The target is proteasome assembly chaperone 4 from Hymenoptera, possibly a single domain of it: MDRTMAEPKNIDPELVTCSFKCHNILTIVGDIKISCQMIKMKDSYYIWVGDIVDSVMNDLSLALISDYEKVPISTKLMGSAIDSTSINMAARLATKLGKPVYISFNIKADKLSIPAIEKKLSQEISNSLALLEK

The starting binder is a nanobody (VHH) of 117 residues: DVQLVESGGGVVQPGGSLRLSCVASGYSSPVLVFGWYRQAPGKEREKVAHIFLGGITSYADSAKGRFTISRDESKNTVYLQMNSLRPEDTAAYYCRALGVGPVLFYWGQGTLVTVSS

A model of the two together, with the target as the first chain:
Amino acid sequence: MDRTMAEPKNIDPELVTCSFKCHNILTIVGDIKISCQMIKMKDSYYIWVGDIVDSVMNDLSLALISDYEKVPISTKLMGSAIDSTSINMAARLATKLGKPVYISFNIKADKLSIPAIEKKLSQEISNSLALLEK
Amino acid sequence: DVQLVESGGGVVQPGGSLRLSCVASGYSSPVLVFGWYRQAPGKEREKVAHIFLGGITSYADSAKGRFTISRDESKNTVYLQMNSLRPEDTAAYYCRALGVGPVLFYWGQGTLVTVSS
């Protein structure tokens, strides 16, 4: 992101649209090219998955960590309740990362391909977010 | 309290342009997702465009190539630049926001767009 405004300060205010720790991955699962944008917030993670060239946002799920349950509480915020991919991914990542996770999953693929896509992405996302912590 | 206030609607001729604005107030955290929706008379409310906190955008097929969604984080404002307007774009346009933290979806009151000769 380029600036057209005032010089940066100690805190980069004109880079505020990128002030959160952001990380982008491009990966391929089978023949499907997948873009992933990850944003680290103070106490949560936000992840968008899809095709950056023809981007859509038709789906969003949230997983929360509960003091009383070892399994995260997951819910669909946007999109079809029938498609459980983002719910499952959010729950898995929230468990691994120990923080709330928002996931938007926007990949059209047959039902046989989804588990492999989900597994590959969850691993790459968690690895990349670990790098953002450093 | 969270409040969304839309503006910029009006009457234009076919082929004209309008820029809608929606100011979000009352948030203690950044808005995660802004969206524009529209509802024509006798039809269900439909998605027009979304913009995610990181700048990812998505558009309904009817809006691609003609409409541009953008956001200004310093003003907590989302915009919809509508070009090449057609009579079928006539609708009430609604801003929607999802906040960070306790997850709450909010709607604005809407702004009217009329495209006619």

The site on the target is largely hydrophobic. Its strands contribute Gln37, Ile39, Met41, Ser44, Tyr46, Trp48, Leu60, Leu62, Leu77, Met78 and Tyr102, and its loops contribute Phe20 and Ser55 through Asn58. Both chains are numbered sequentially, without an antibody numbering scheme.

All structures and outcomes here come from computation, not measurement. Each design makes one substitution in the best design so far and is compared with it. At the outset that is the starting nanobody, which cannot be placed reliably on the target.

## Design 1: L32D

L32D, in CDR1, is predicted to destabilize the complex. The binder has no reliable placement with either leucine or aspartate, so contacts cannot explain the result. The starting sequence stays.

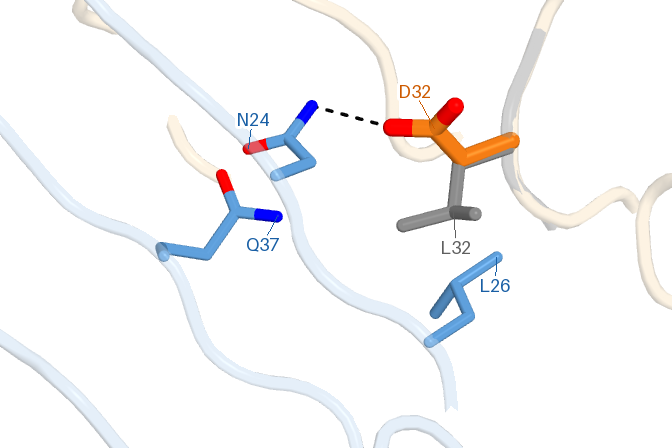
L32D near target Asn24, Leu26 and Gln37, with the old binder laid onto the new pose, the old side chain gray, the new one orange and target residues blue. Only one of the repeated predictions is pictured each time, with dashes for its possible hydrogen bonds; the text goes by what most predictions agree on, which may be fewer bonds.

## Design 2: F52A

F52A, in CDR2, is predicted to stabilize the complex greatly. The binder now settles into a defined pose, with its Ala52 against target Met57. Trimming a phenyl ring back to a methyl group probably lets the loop approach a surface that has no room for the ring. This becomes the best design so far.

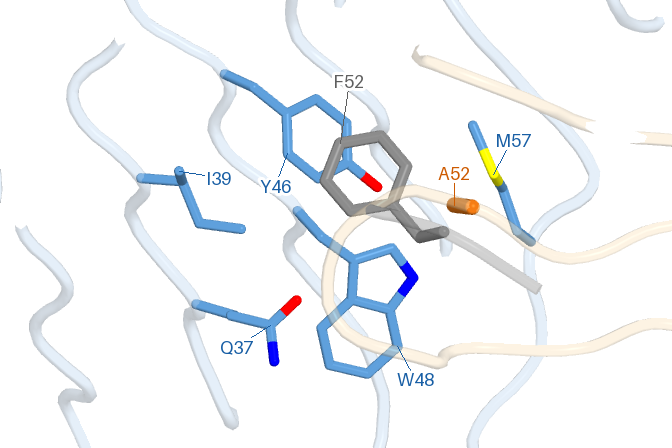
F52A with target Gln37, Ile39, Tyr46, Trp48 and Met57.

## Design 3: S29L

The prediction for S29L, in CDR1, is a less stable complex. Binder Ser29 has no persistent partner, and leucine only grazes target Lys42. The pose moves: binder Leu32 reaches target Met41, but binder His50 loses its hydrogen bond to the backbone of target Met57. That loss may outweigh the added nonpolar contact, and Ser29 is kept.

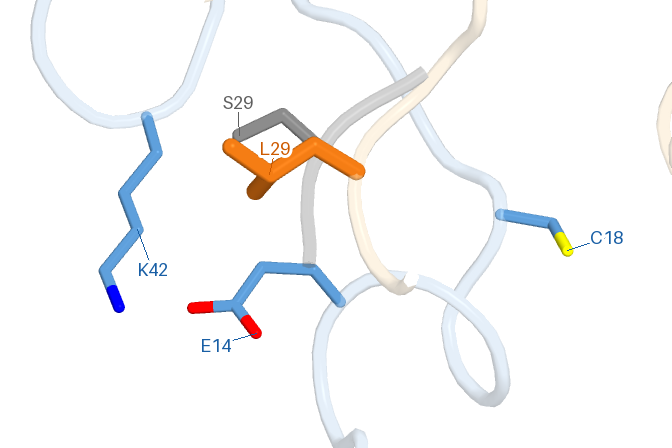
S29L with target Glu14, Cys18 and Lys42.

## Design 4: V100T

V100T, in CDR3, leaves predicted stability about the same. Threonine is shaped like valine and rests against the same target residues, Met41 and Tyr102. Binder Leu32 gains target Met41, and binder Leu98 replaces Val103 against target Leu77, while the backbone of binder Gly101 loses its hydrogen bond to target Tyr102. These exchanges seem to cancel, and Val100 stays.

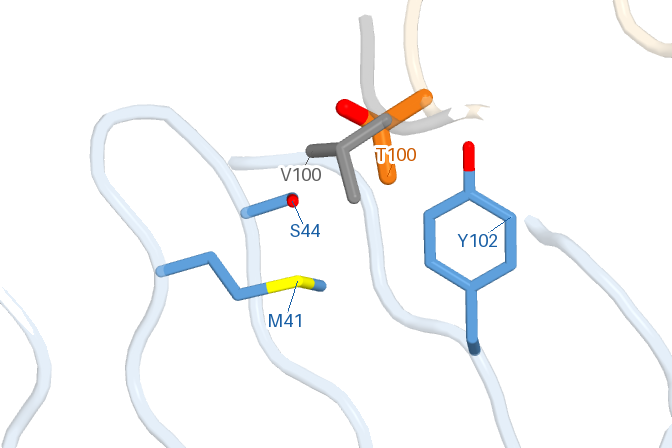
V100T with target Met41, Ser44 and Tyr102, the old binder laid onto the new pose.

## Design 5: I56L

I56L, in CDR2, is predicted to destabilize the complex severely. Binder Ile56 nestles among target Trp48, Ser55, Val56 and Met57, whereas the leucine variant has no dependable pose. The two side chains are equal in size but branch at different carbons, which suggests that this spot selects for shape as well as hydrophobicity. Ile56 is retained.

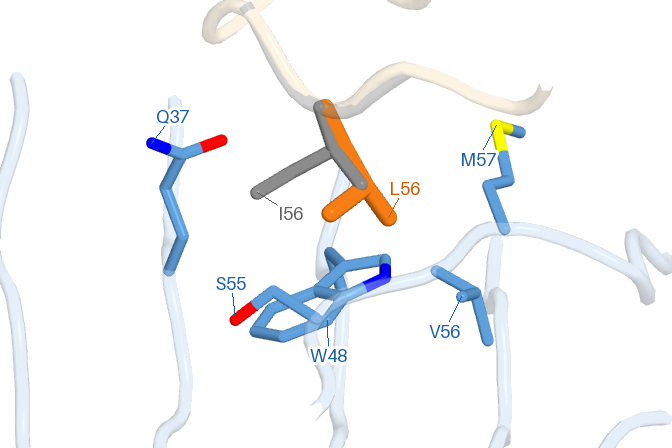
I56L laid onto the earlier design's pose, with target Gln37, Trp48, Ser55, Val56 and Met57.

## Design 6: G54I

A large predicted destabilization follows from G54I, in CDR2. The backbone of binder Gly54 hydrogen-bonds to target Gln37, and with isoleucine the binder can no longer be placed with certainty. A branched side chain may crowd this close approach or forbid a backbone turn that glycine allows. Gly54 stays.

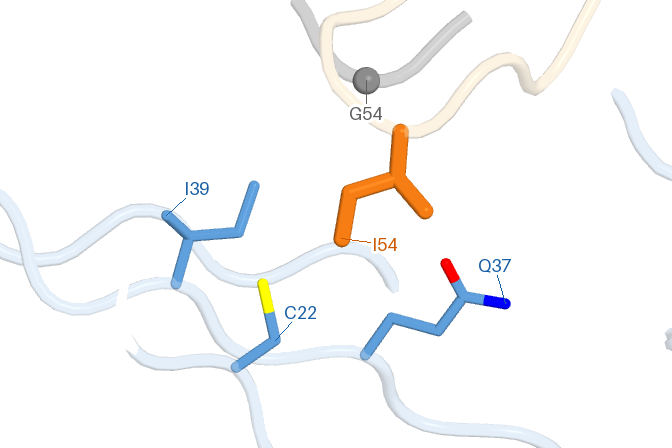
G54I with target Cys22, Gln37 and Ile39.

## Design 7: S28E

S28E, in CDR1, is predicted neither to stabilize nor to destabilize the complex appreciably. Neither serine nor glutamate touches the target consistently, so the new charge apparently has no partner. Binder Val103 loses contact with target Leu77 at no evident cost. The substitution is not carried forward.

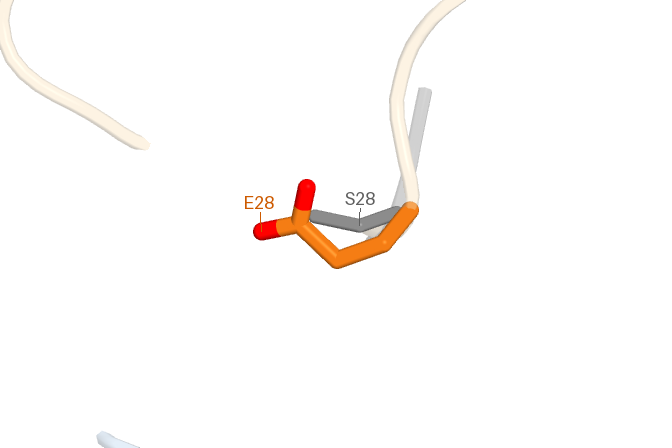
S28E, with no target residue near enough to be drawn.

## Design 8: L32R

L32R is predicted to destabilize the complex sharply. In the best design so far, binder Leu32 lies against the rings of target Tyr46 and Tyr102. With arginine no reliable pose emerges, plausibly because a long, charged side chain is costly to bury there. Leucine is kept.

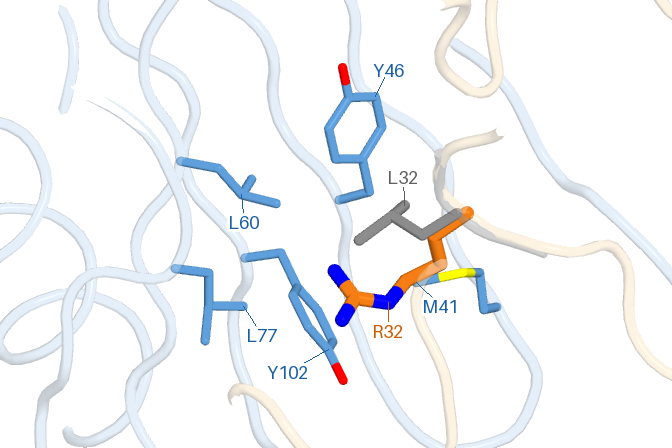
L32R laid onto the earlier design's pose, with target Met41, Tyr46, Leu60, Leu77 and Tyr102.

## Design 9: L32Y

With L32Y, the complex is predicted to be far less stable. Leucine's contacts with target Tyr46 and Tyr102 give way to an uncertain placement. Aromatic rings can stack, but tyrosine may be too bulky and rigid for this space, and its hydroxyl needs a partner. The substitution is dropped.

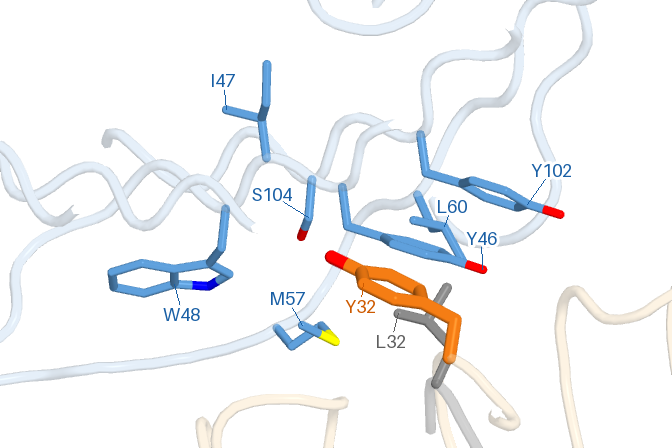
L32Y with target Tyr46, Ile47, Trp48, Met57, Leu60, Tyr102 and Ser104.

## Design 10: L32N

L32N is predicted to destabilize the complex strongly. The pose that holds binder Leu32 against the two target tyrosines is no longer supported. Asparagine is close to leucine in size but polar, so bulk alone cannot explain the results here. The position appears to want a nonpolar side chain of moderate size, and Leu32 stays.

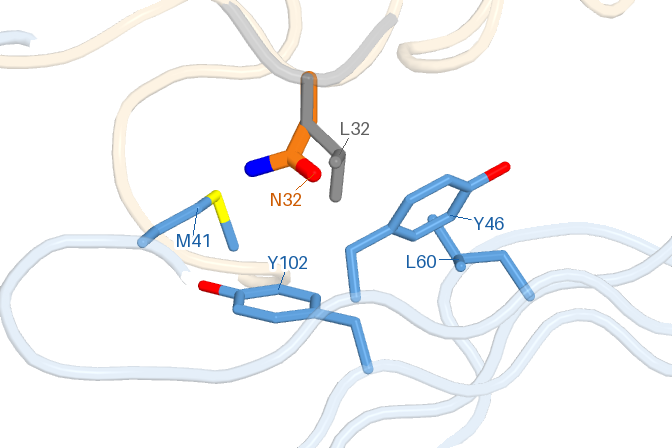
L32N laid onto the earlier design's pose, with target Met41, Tyr46, Leu60 and Tyr102.

## Design 11: V103P

Predicted stability hardly changes with V103P, in CDR3. Binder Val103 touches target Leu77, while proline makes no lasting contact. Other binder residues may compensate, as Leu98 reaches target Leu60 and Leu77, and Leu32 reaches target Met41. Valine is retained.

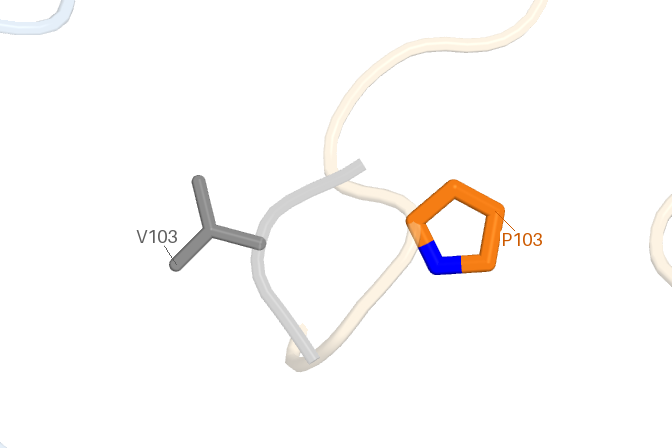
V103P, with the old binder laid onto the new pose and no target residue near enough to be drawn.

## Design 12: G99F

G99F, in CDR3, is predicted to stabilize the complex. Like glycine, phenylalanine only brushes target Tyr102, so its own contacts do not explain the gain. The pose shifts, bringing binder Phe105 onto target Met78 and taking binder Leu53 off target Met41. The benefit may be indirect, since replacing a flexible glycine can reshape or stiffen a loop. The best design so far now carries F52A and G99F.

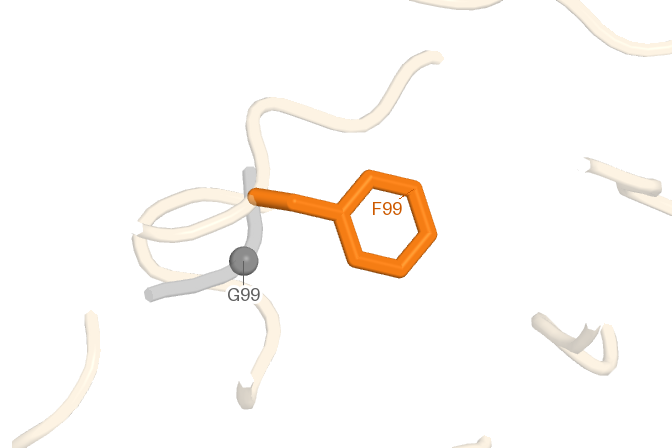
G99F, with no target residue close enough to appear.

## Design 13: L32Y

L32Y, now alongside Phe99, is predicted to destabilize the complex greatly. Binder Leu32 still lies against target Tyr46 and Tyr102 in the shifted pose, and tyrosine again leaves the placement unresolved. The change in CDR3 does not seem to have made room for a ring. Leucine remains.

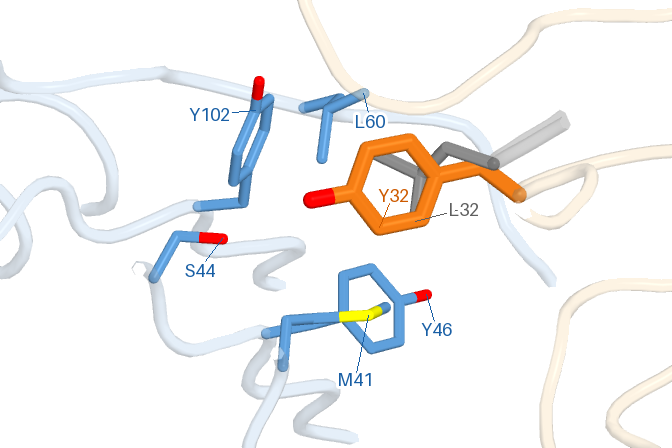
L32Y with target Met41, Ser44, Tyr46, Leu60 and Tyr102.

## Design 14: V33L

V33L, in CDR1, is predicted to be roughly neutral. Both side chains meet target Met57 and Met78, whose flexibility may absorb the extra carbon. Binder Leu53 regains target Met41, but binder Phe105 leaves target Met78, and binder Ser58 trades its hydrogen bond to target Asn58 for contact with target Val56. Val33 is kept.

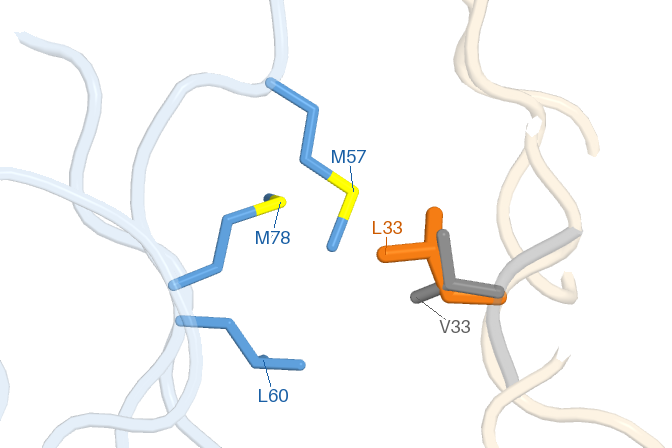
V33L with target Met57, Leu60 and Met78.

## Design 15: L53G

L53G, in CDR2, is predicted to destabilize the complex markedly. Binder Leu53 leans on target Ile39, and the glycine variant finds no convincing pose. Removing the side chain probably both uncovers a hydrophobic patch and loosens the loop next to binder Gly54. Leu53 stays.

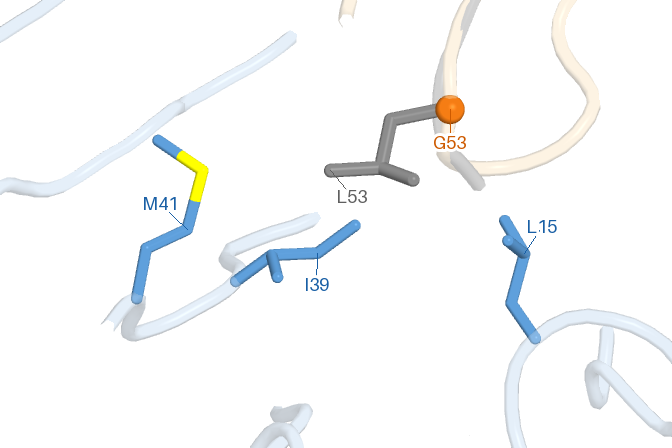
L53G laid onto the earlier design's pose, with target Leu15, Ile39 and Met41.

## Design 16: S58T

The complex is predicted to be stabilized by S58T, at the end of CDR2. Binder Ser58 hydrogen-bonds to target Asn58, whereas threonine bonds to the backbone of target Met57. Binder His50 also gains packing contact with that methionine. The added methyl group may orient the hydroxyl toward the backbone, a less mobile partner than a side chain. S58T joins F52A and G99F in the best design so far.

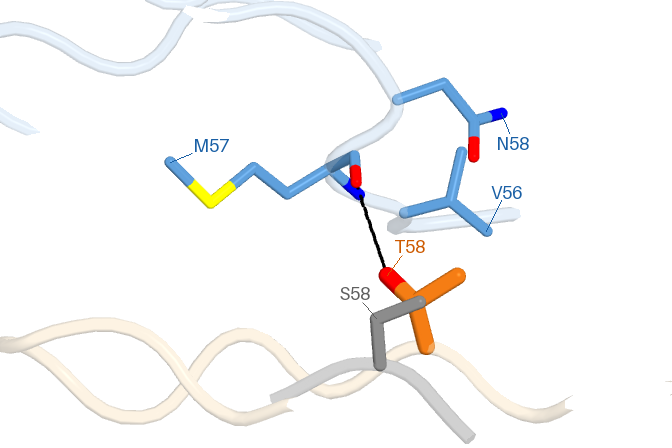
S58T with target Val56, Met57 and Asn58.

## Design 17: P102L

P102L, in CDR3, makes little difference to predicted stability. Binder Pro102 only skims target Tyr102, and leucine does the same, so the larger side chain apparently finds nothing more to cover. Proline is kept.

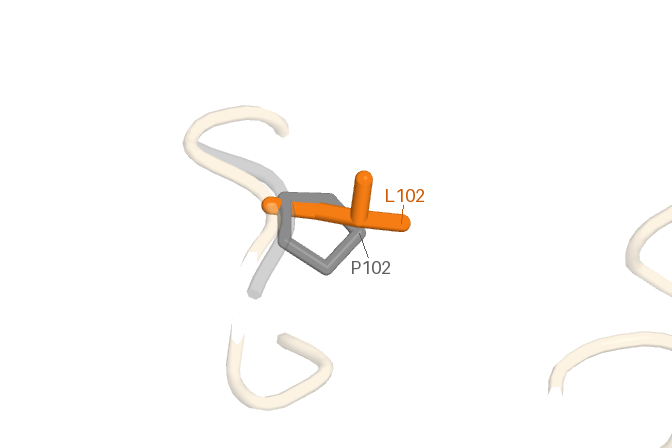
P102L, with no target residue near enough to be shown.

## The resulting design

The best design overall combines F52A, S58T and G99F: DVQLVESGGGVVQPGGSLRLSCVASGYSSPVLVFGWYRQAPGKEREKVAHIALGGITTYADSAKGRFTISRDESKNTVYLQMNSLRPEDTAAYYCRALFVGPVLFYWGQGTLVTVSS

It has a confidently modelled interface and is predicted to form a far more stable complex than the starting nanobody.

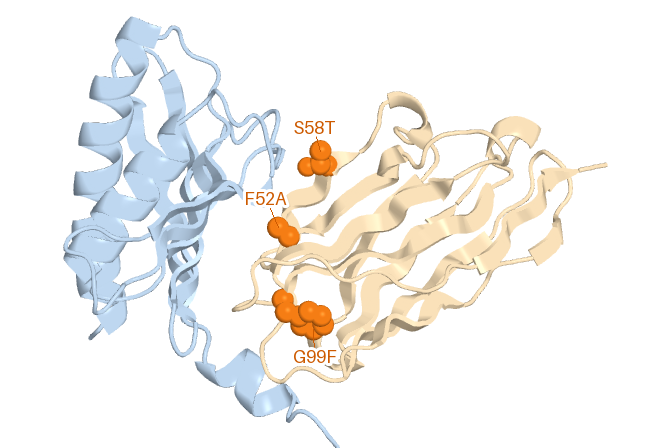
The whole final complex, with the target pale blue, the binder pale orange and the side chains that differ from the start as orange spheres.

## What this target wants from a binder

The predictions favor a closely fitted, mostly nonpolar surface built around CDR2. Target Met57 is its hub: binder Val33, His50 and Ala52 lie against it, and binder His50 and Thr58 hydrogen-bond to its backbone. In CDR2, the favored residues are a small alanine at 52, leucine at 53 to cover target Phe20, Ile39 and Met41, glycine at 54 for the backbone bond to target Gln37, isoleucine at 56 against target Trp48, Ser55 and Val56, and threonine at 58.

In CDR1, they favor leucine at 32, among target Tyr46, Leu60 and Tyr102, while 33 accepts valine or leucine. Binder Pro30 adds contact with target Phe20. In CDR3, Val100 meets target Met41, the Gly101 backbone bonds to target Tyr102, and Phe105 rests on target Met78. Phenylalanine is preferred to glycine at 99, probably indirectly.

The predictions argue against charged, polar or aromatic replacements at binder position 32, phenylalanine at 52, glycine at 53, isoleucine at 54, and leucine at 29 or 56. Binder positions 28, 100, 102 and 103 tolerate the substitutions tried but show no predicted gain from them.